# Side-chain replacements in a minibinder against a DUF4180 domain

The target was a DUF4180 domain-containing protein from Enterobacterales.

Target sequence: MSYAVQQIHDLCLVVFAEAGPMLKDENDVSLFIAPAFEHEAGMIALPVNRLDATFFQLRSGIAGAVLQKFINYRLRVALLGDITPWLAKSNALQDFVREANRGEQVWFLPSLAELEQRLSA

Starting minibinder sequence: PSEPVRELAARVMSIIERTDPGGRESFEELMIKAGVFTDAAGLSPRDARQAEALLARRIAEFLRRVR

In silico complex, binder last:
Amino acid sequence: MSYAVQQIHDLCLVVFAEAGPMLKDENDVSLFIAPAFEHEAGMIALPVNRLDATFFQLRSGIAGAVLQKFINYRLRVALLGDITPWLAKSNALQDFVREANRGEQVWFLPSLAELEQRLSA
Amino acid sequence: PSEPVRELAARVMSIIERTDPGGRESFEELMIKAGVFTDAAGLSPRDARQAEALLARRIAEFLRRVR
């Protein structure tokens, strides 16, 4: 699985490539956590194209299950990319994303550049 | 244990020894980390149980050695 490692201040960040195995549900999470443990990362950054469509359908329960596992392993998660098509279909997703972005555990951001800017502030 | 199990355990122990050389994490915390690597490896249920048992012994030995 292809990824890059970055250091931003005191935070080690694992940035996953757009190509690679999908994170379809909570059973796939270890594939993304293992590199973070190997490099002592506090956060992963994952392109949204690595997520199955069911992640954005909140009634599936997939987002909750996946994100809870990252929280349990003490890893912050940044999901990078354009989710406007999903936001347009779901007020619940809009609310979820807004509340997540107010916190520190899970962020939905348009790109790595925005993540880097937020972590540098 | 089979060769894939021994190879995995060796790789996991190499990571643990590099990232926590003083054994600062608890046995339980290190077993949780080891479980992430065994799960990511996609082993059969039997091989996964053997890897867990082998890693439990290796982690206990490591902690006794470095503490």

All structures and changes in binding described here were predicted by computation, and none was confirmed by measurement.

## Trial 1: K33I

As a result of K33I, predicted affinity decreased. The replacement exchanged a flexible, positively charged lysine in the binder's second helix for a shorter, branched hydrocarbon. Neither sequence could be placed reliably on the target, so no contact accounted for the decline. The starting design remained the parent, the best design so far and the basis for the next trial.

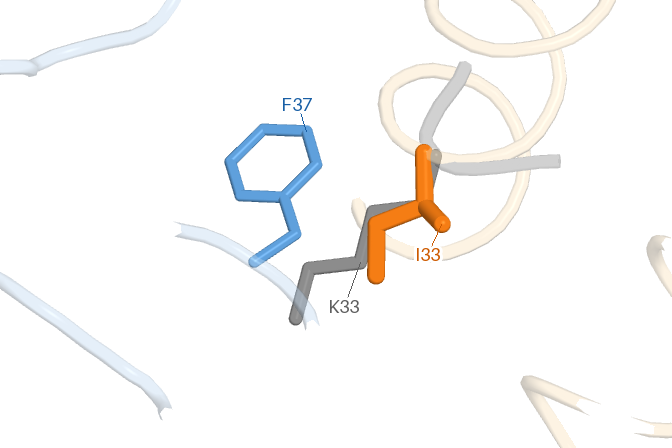
K33I near target F37, with the old side chain in gray, the new one in orange and target residues in blue. Throughout, dashed lines are the polar contacts of just the one model drawn; the text goes by what most predictions agree on, which may be fewer bonds.

## Trial 2: F37H

In silico, F37H lowered affinity for the target. Histidine kept a flat ring at this position in the binder's second helix, but a smaller and more polar one than that of phenylalanine. The binding mode was uncertain with either ring, which left the cause open. The parent was retained.

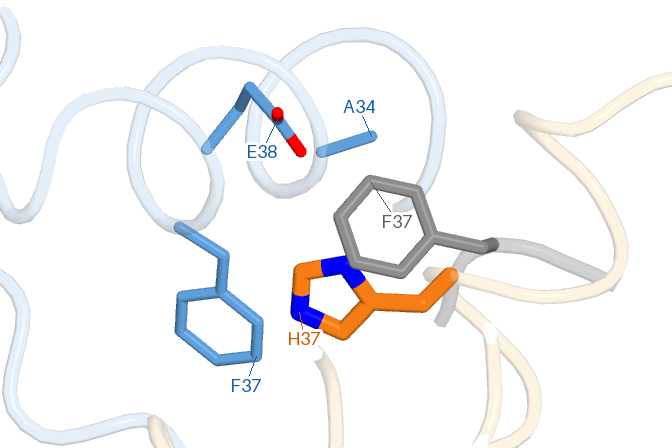
Binder replacement F37H beside target A34, F37 and E38.

## Trial 3: T19R/I32N/D39S

Relative to the parent, T19R/I32N/D39S was predicted to bind worse. It added a positive charge to the binder's first helix, while the second lost a hydrophobic side chain and a negative charge. No dependable complex emerged before or after, and the three effects could not be separated. None was carried forward.

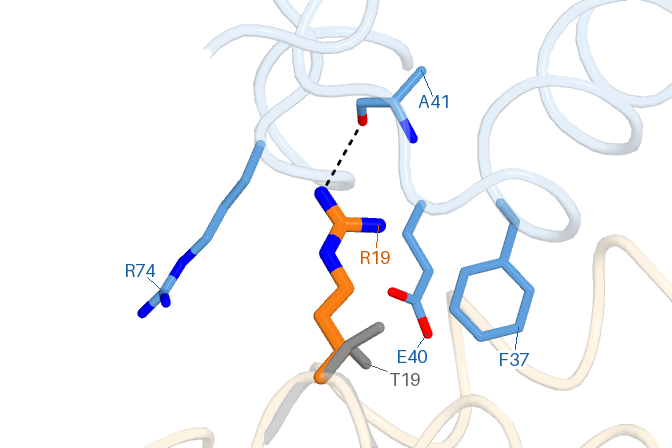
T19R with target F37, E40, A41 and R74, the old binder superimposed on the new pose.

## Trial 4: I15R/V36L/F37M

Where I15R/V36L/F37M was introduced, the binder's computed affinity slipped. Arginine put a charge in place of a hydrophobic residue in the first helix. In the second, leucine lengthened a compact side chain and methionine replaced a rigid ring with a flexible chain. The models offered no trustworthy contacts to explain the loss, and the set was dropped.

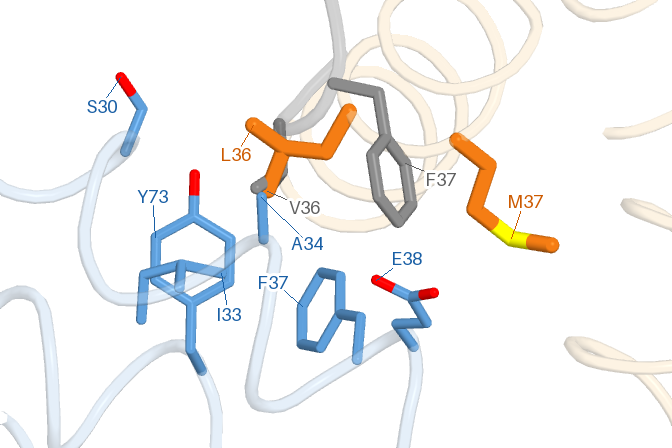
Binder replacements V36L and F37M with target S30, I33, A34, F37, E38 and Y73.

## Trial 5: I32A/D39E/P45D

With I32A/D39E/P45D, predicted affinity decreased. In the binder's second helix, an isoleucine was cut back to alanine and an acidic side chain was lengthened; in the third, a proline gave way to aspartate. The binder's position on the target remained unresolved, and no single replacement could be blamed. The parent stood.

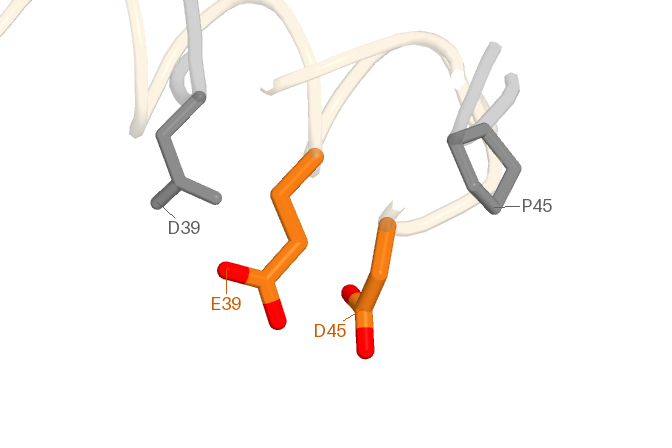
D39E and P45D, with the old binder superimposed on the new pose and no target residue near enough to draw.

## Trial 6: I15K/T19H/F37Y

In silico, I15K/T19H/F37Y reduced affinity for the target. Lysine and histidine brought a charge and a polar ring to the binder's first helix, while tyrosine added a hydroxyl to the ring at position 37. Like its parent, the variant lacked a well-defined binding mode, so the result had no structural explanation. It was set aside.

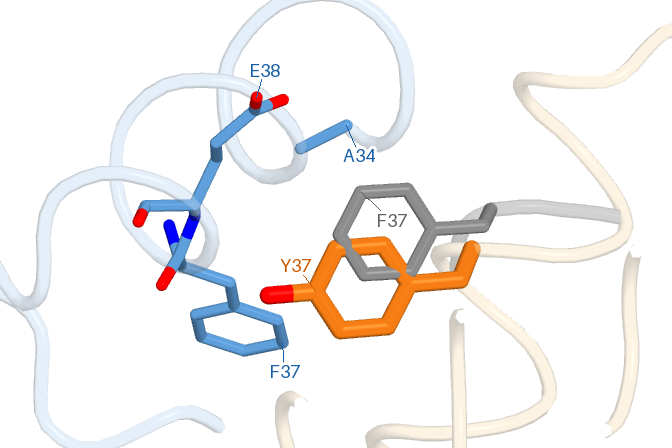
Binder replacement F37Y beside target A34, F37 and E38.

## Trial 7: A40M

Compared with the parent, A40M was expected to bind worse. Methionine offered more hydrophobic surface than alanine in the binder's second helix, but such surface generally helps only where a partner has room for it. Neither model was reliable enough to show whether there was room. Alanine was kept.

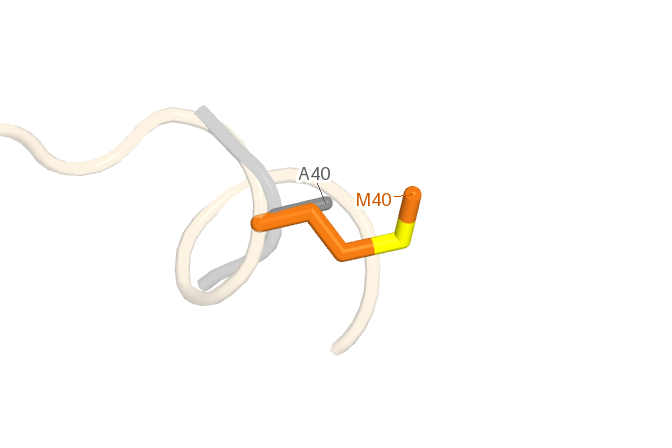
A40M, with the old binder overlaid on the new pose and no target residue close enough to appear.

## Trial 8: F37N

Where F37N was made, modelled affinity slipped. A small polar amide replaced the aromatic ring in the binder's second helix, again without a credible complex on either side of the comparison. Since histidine alone had also fared worse, the position may have preferred the nonpolar ring of phenylalanine. That residue stayed.

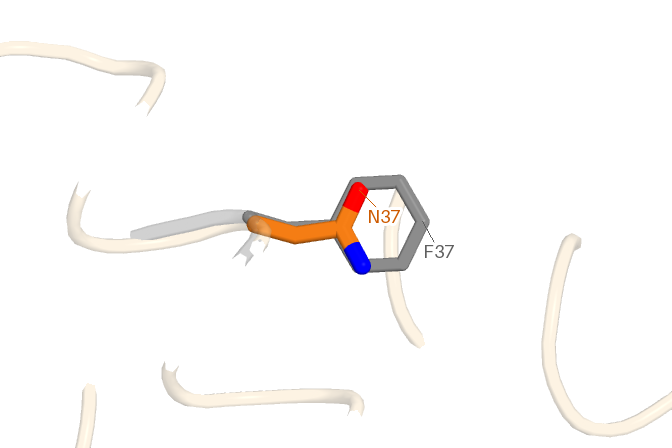
F37N, with the old binder overlaid on the new pose and no target residue within drawing range.

## Trial 9: S14R

As a result of S14R, predicted affinity increased sharply. The binder now took up a defined position on the target, yet the new arginine in its first helix made no lasting contact there, so direct recognition did not explain the gain. Arginine favors helices more than serine does and may have steadied this one, or its charge may have suited the acidic target residues at a distance. S14R became the parent.

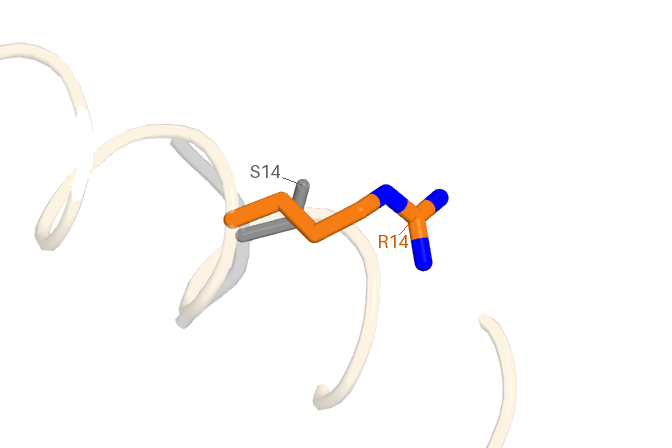
S14R, with no target residue near enough to draw.

## Trial 10: E29T

In silico, E29T greatly lowered affinity for the target. The glutamate, in the binder's second helix, had no persistent contact with the target, but with threonine the whole binding mode became uncertain. Threonine is uncharged and less suited to helices, so an indirect effect on this particular parent was conceivable, although the contacts gave no explanation. The S14R design remained the parent.

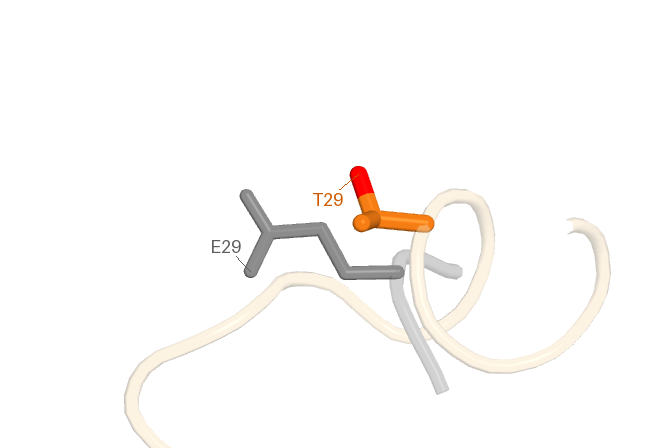
E29T, with no target residue close enough to appear.

## Trial 11: P4A/G35R/D39E

Relative to the parent, P4A/G35R/D39E was predicted to bind far better. In the binder's second helix, D39 had only grazed target S30, whereas E39, longer by a methylene group, formed a hydrogen bond with it. The extra reach plausibly brought the carboxylate within range of the serine.

Binder positions 4 and 35 had no steady contact with the target before or after, but replacing proline and glycine with helix-favoring residues may have stabilized the first and second helices. The credit could not be assigned to any one replacement, and D39E had also been part of the unfavorable set in trial 5. All three were carried forward with S14R as the new parent.

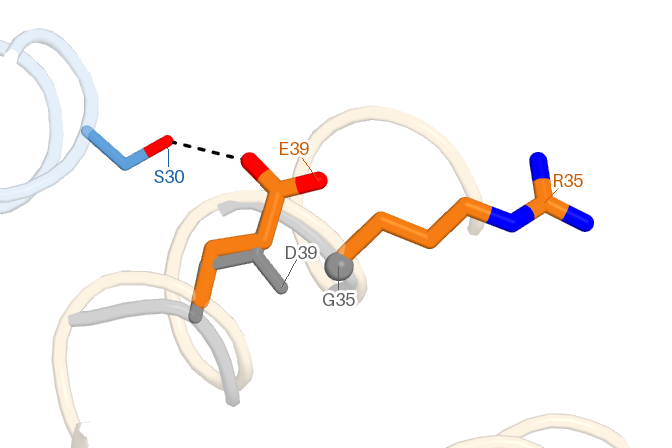
D39E and G35R, shown with target S30.

## Trial 12: A60E

Where A60E was made, the binder's predicted affinity was essentially preserved. Neither alanine nor glutamate at this position in the third helix engaged the target, which probably explained why the added charge mattered so little. With no clear gain, the replacement was not adopted.

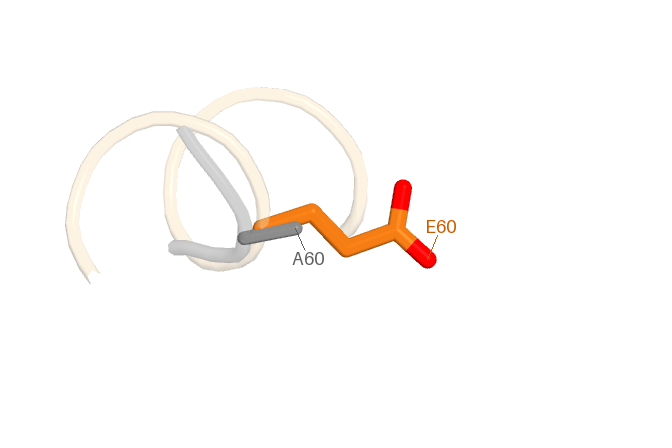
A60E, with no target residue within drawing range.

## Trial 13: V36T/F37W/A40R

As a result of V36T/F37W/A40R, computed affinity decreased steeply. All three positions lay in the binder's second helix. In the parent, V36 nestled against target S30, I33, A34, F37 and Y73; binder F37 lay against target A34, F37 and E38; and binder A40 just brushed target S30, L31 and A34.

The variant had no reliable placement. Threonine put a hydroxyl into a largely nonpolar patch, while tryptophan and arginine demanded more space against the target's helix. Any of these could have disturbed the fit, and the parent was kept.

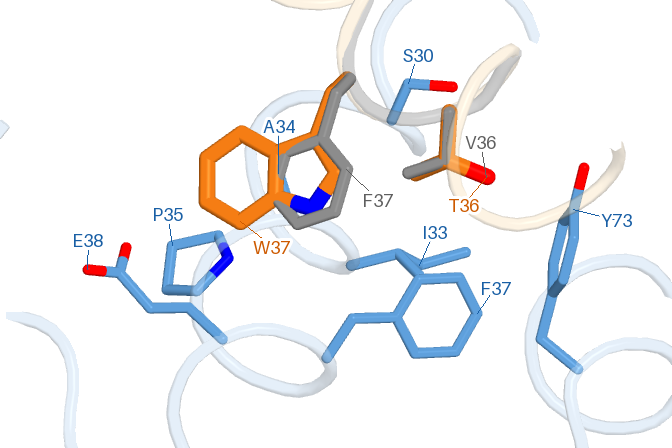
V36T and F37W with target S30, I33, A34, P35, F37, E38 and Y73, the variant superimposed on the earlier design's pose.

## Trial 14: I15V/K33Y/A40H

In silico, I15V/K33Y/A40H markedly lowered affinity for the target. Binder I15 had rested against target E38, binder K33 against target F37, and binder A40 lightly against the target's helix. After the replacements, the complex was no longer well defined. Valine may have been too short, tyrosine too bulky, or histidine too large for the space beside target S30, L31 and A34. The trial did not distinguish these possibilities, and the set was discarded.

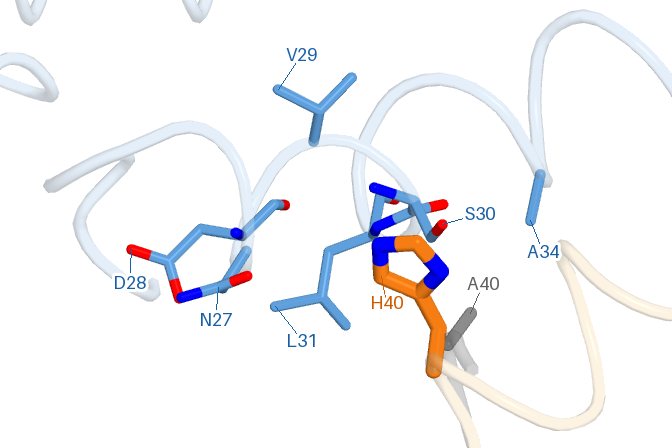
A40H with target N27, D28, V29, S30, L31 and A34, the variant superimposed on the earlier design's pose.

## Trial 15: R18K/K33W/V36T

Compared with the parent, R18K/K33W/V36T was expected to bind far worse. R18, in the binder's first helix, had donated a hydrogen bond to the backbone of target E38. Lysine kept the charge but lacked arginine's reach and its planar array of donors. Tryptophan and threonine meanwhile altered the binder residues that met target F37 and the patch around it. No dependable binding mode survived, and the responsibility could not be divided. The parent was unchanged.

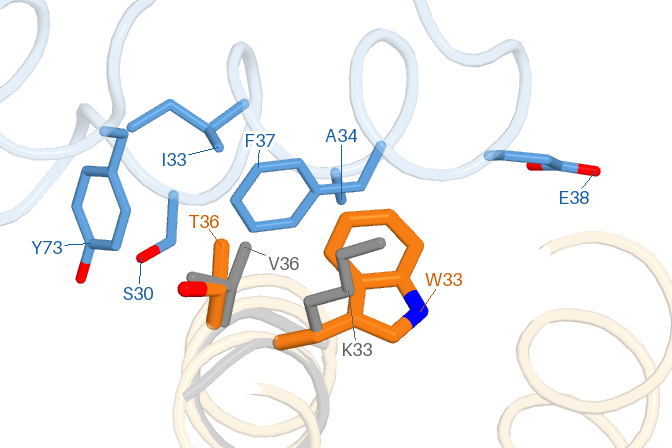
V36T and K33W with target S30, I33, A34, F37, E38 and Y73, the variant overlaid on the earlier design's pose.

## Trial 16: V36L

Where V36L was made, modelled affinity dropped sharply. Binder V36 had fitted among target S30, I33, A34, F37 and Y73, whereas the leucine variant could not be placed with confidence. Both residues are hydrophobic, and leucine is the better helix former, so shape was the likely cause: its extra carbon and more distant branch point may have held the two helices apart. Valine was retained.

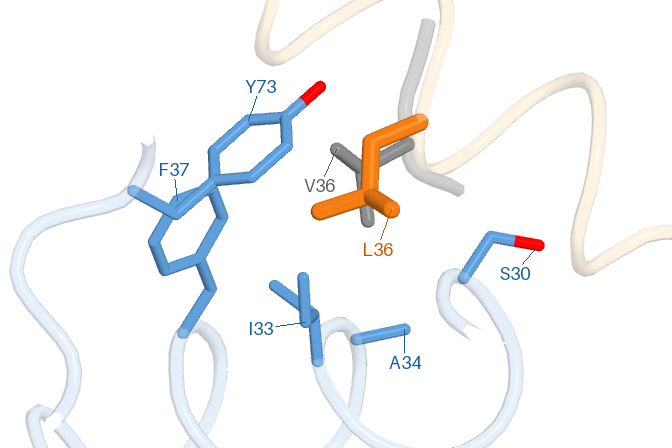
V36L with target S30, I33, A34, F37 and Y73.

## Trial 17: E29T

With E29T introduced into the current parent, predicted affinity held about level. Neither glutamate nor threonine made a sustained contact with the target. The same replacement had been very costly in trial 10, before P4A/G35R/D39E was added, which suggested that the newer parent was more tolerant of a change outside the interface. It brought no clear benefit and was not kept.

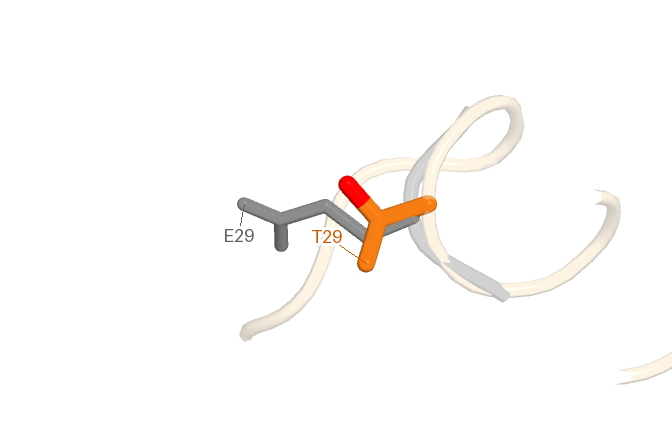
E29T, with no target residue near enough to show.

## Trial 18: K33M

In silico, K33M greatly reduced affinity for the target. Binder K33 had lain against the ring of target F37, and with methionine the binding mode became uncertain. Methionine is similarly long and flexible, so the missing amino group may have mattered, perhaps through attraction to the aromatic ring or to nearby acidic residues. That inference was consistent with the uncharged isoleucine, tyrosine and tryptophan variants, although the last two came with other replacements. Lysine stayed.

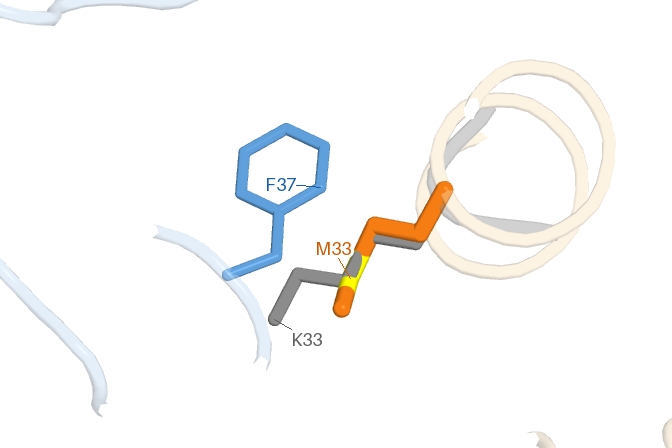
K33M beside target F37, the variant overlaid on the earlier design's pose.

## The final design and the target's preferences

The best design overall was that of trial 11, carrying P4A/S14R/G35R/D39E. It was predicted to bind far better than the starting design, through a confidently modelled interface.

Final minibinder sequence: PSEAVRELAARVMRIIERTDPGGRESFEELMIKARVFTEAAGLSPRDARQAEALLARRIAEFLRRVR

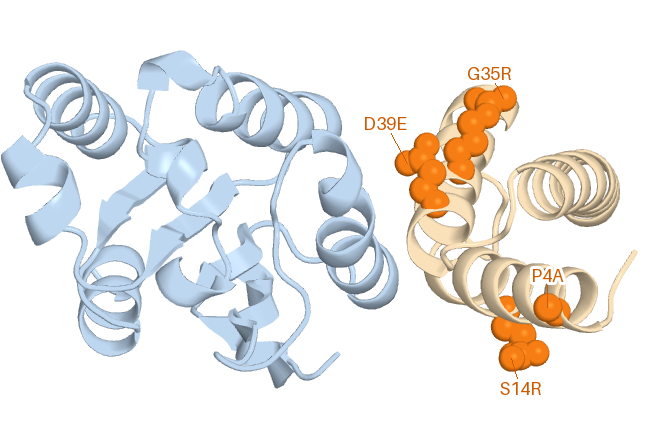
The whole final complex, with the target in pale blue, the binder in pale orange and the side chains that differ from the start as orange spheres.

The predictions favored a binder whose second helix lay against the target helix bearing S30, I33, A34, F37 and E38, with target Y73 alongside. At the center, binder position 36 called for a compact, nonpolar valine, and even leucine was poorly tolerated. Binder position 37 did best with phenylalanine, against target A34, F37 and E38, and position 33 with lysine, against target F37. Binder I32 added a hydrophobic contact with target Y73, though it was never varied alone.

Around this center, the favored design had hydrogen bonds from binder E39 to target S30 and from binder R18 to the backbone of target E38. Binder I15 and T19 completed the interface by resting against target E38 and the loop residue E40, respectively. These preferences rested on the modelled contacts and on combined replacements, and were therefore less certain.

The predictions argued against enlarging binder V36 or A40, making positions 36 or 37 more polar, and removing the charge at position 33. Away from the interface, they favored R14 and, as part of a set, A4 and R35, all helix-favoring residues that may have helped by holding the contacting side chains in place.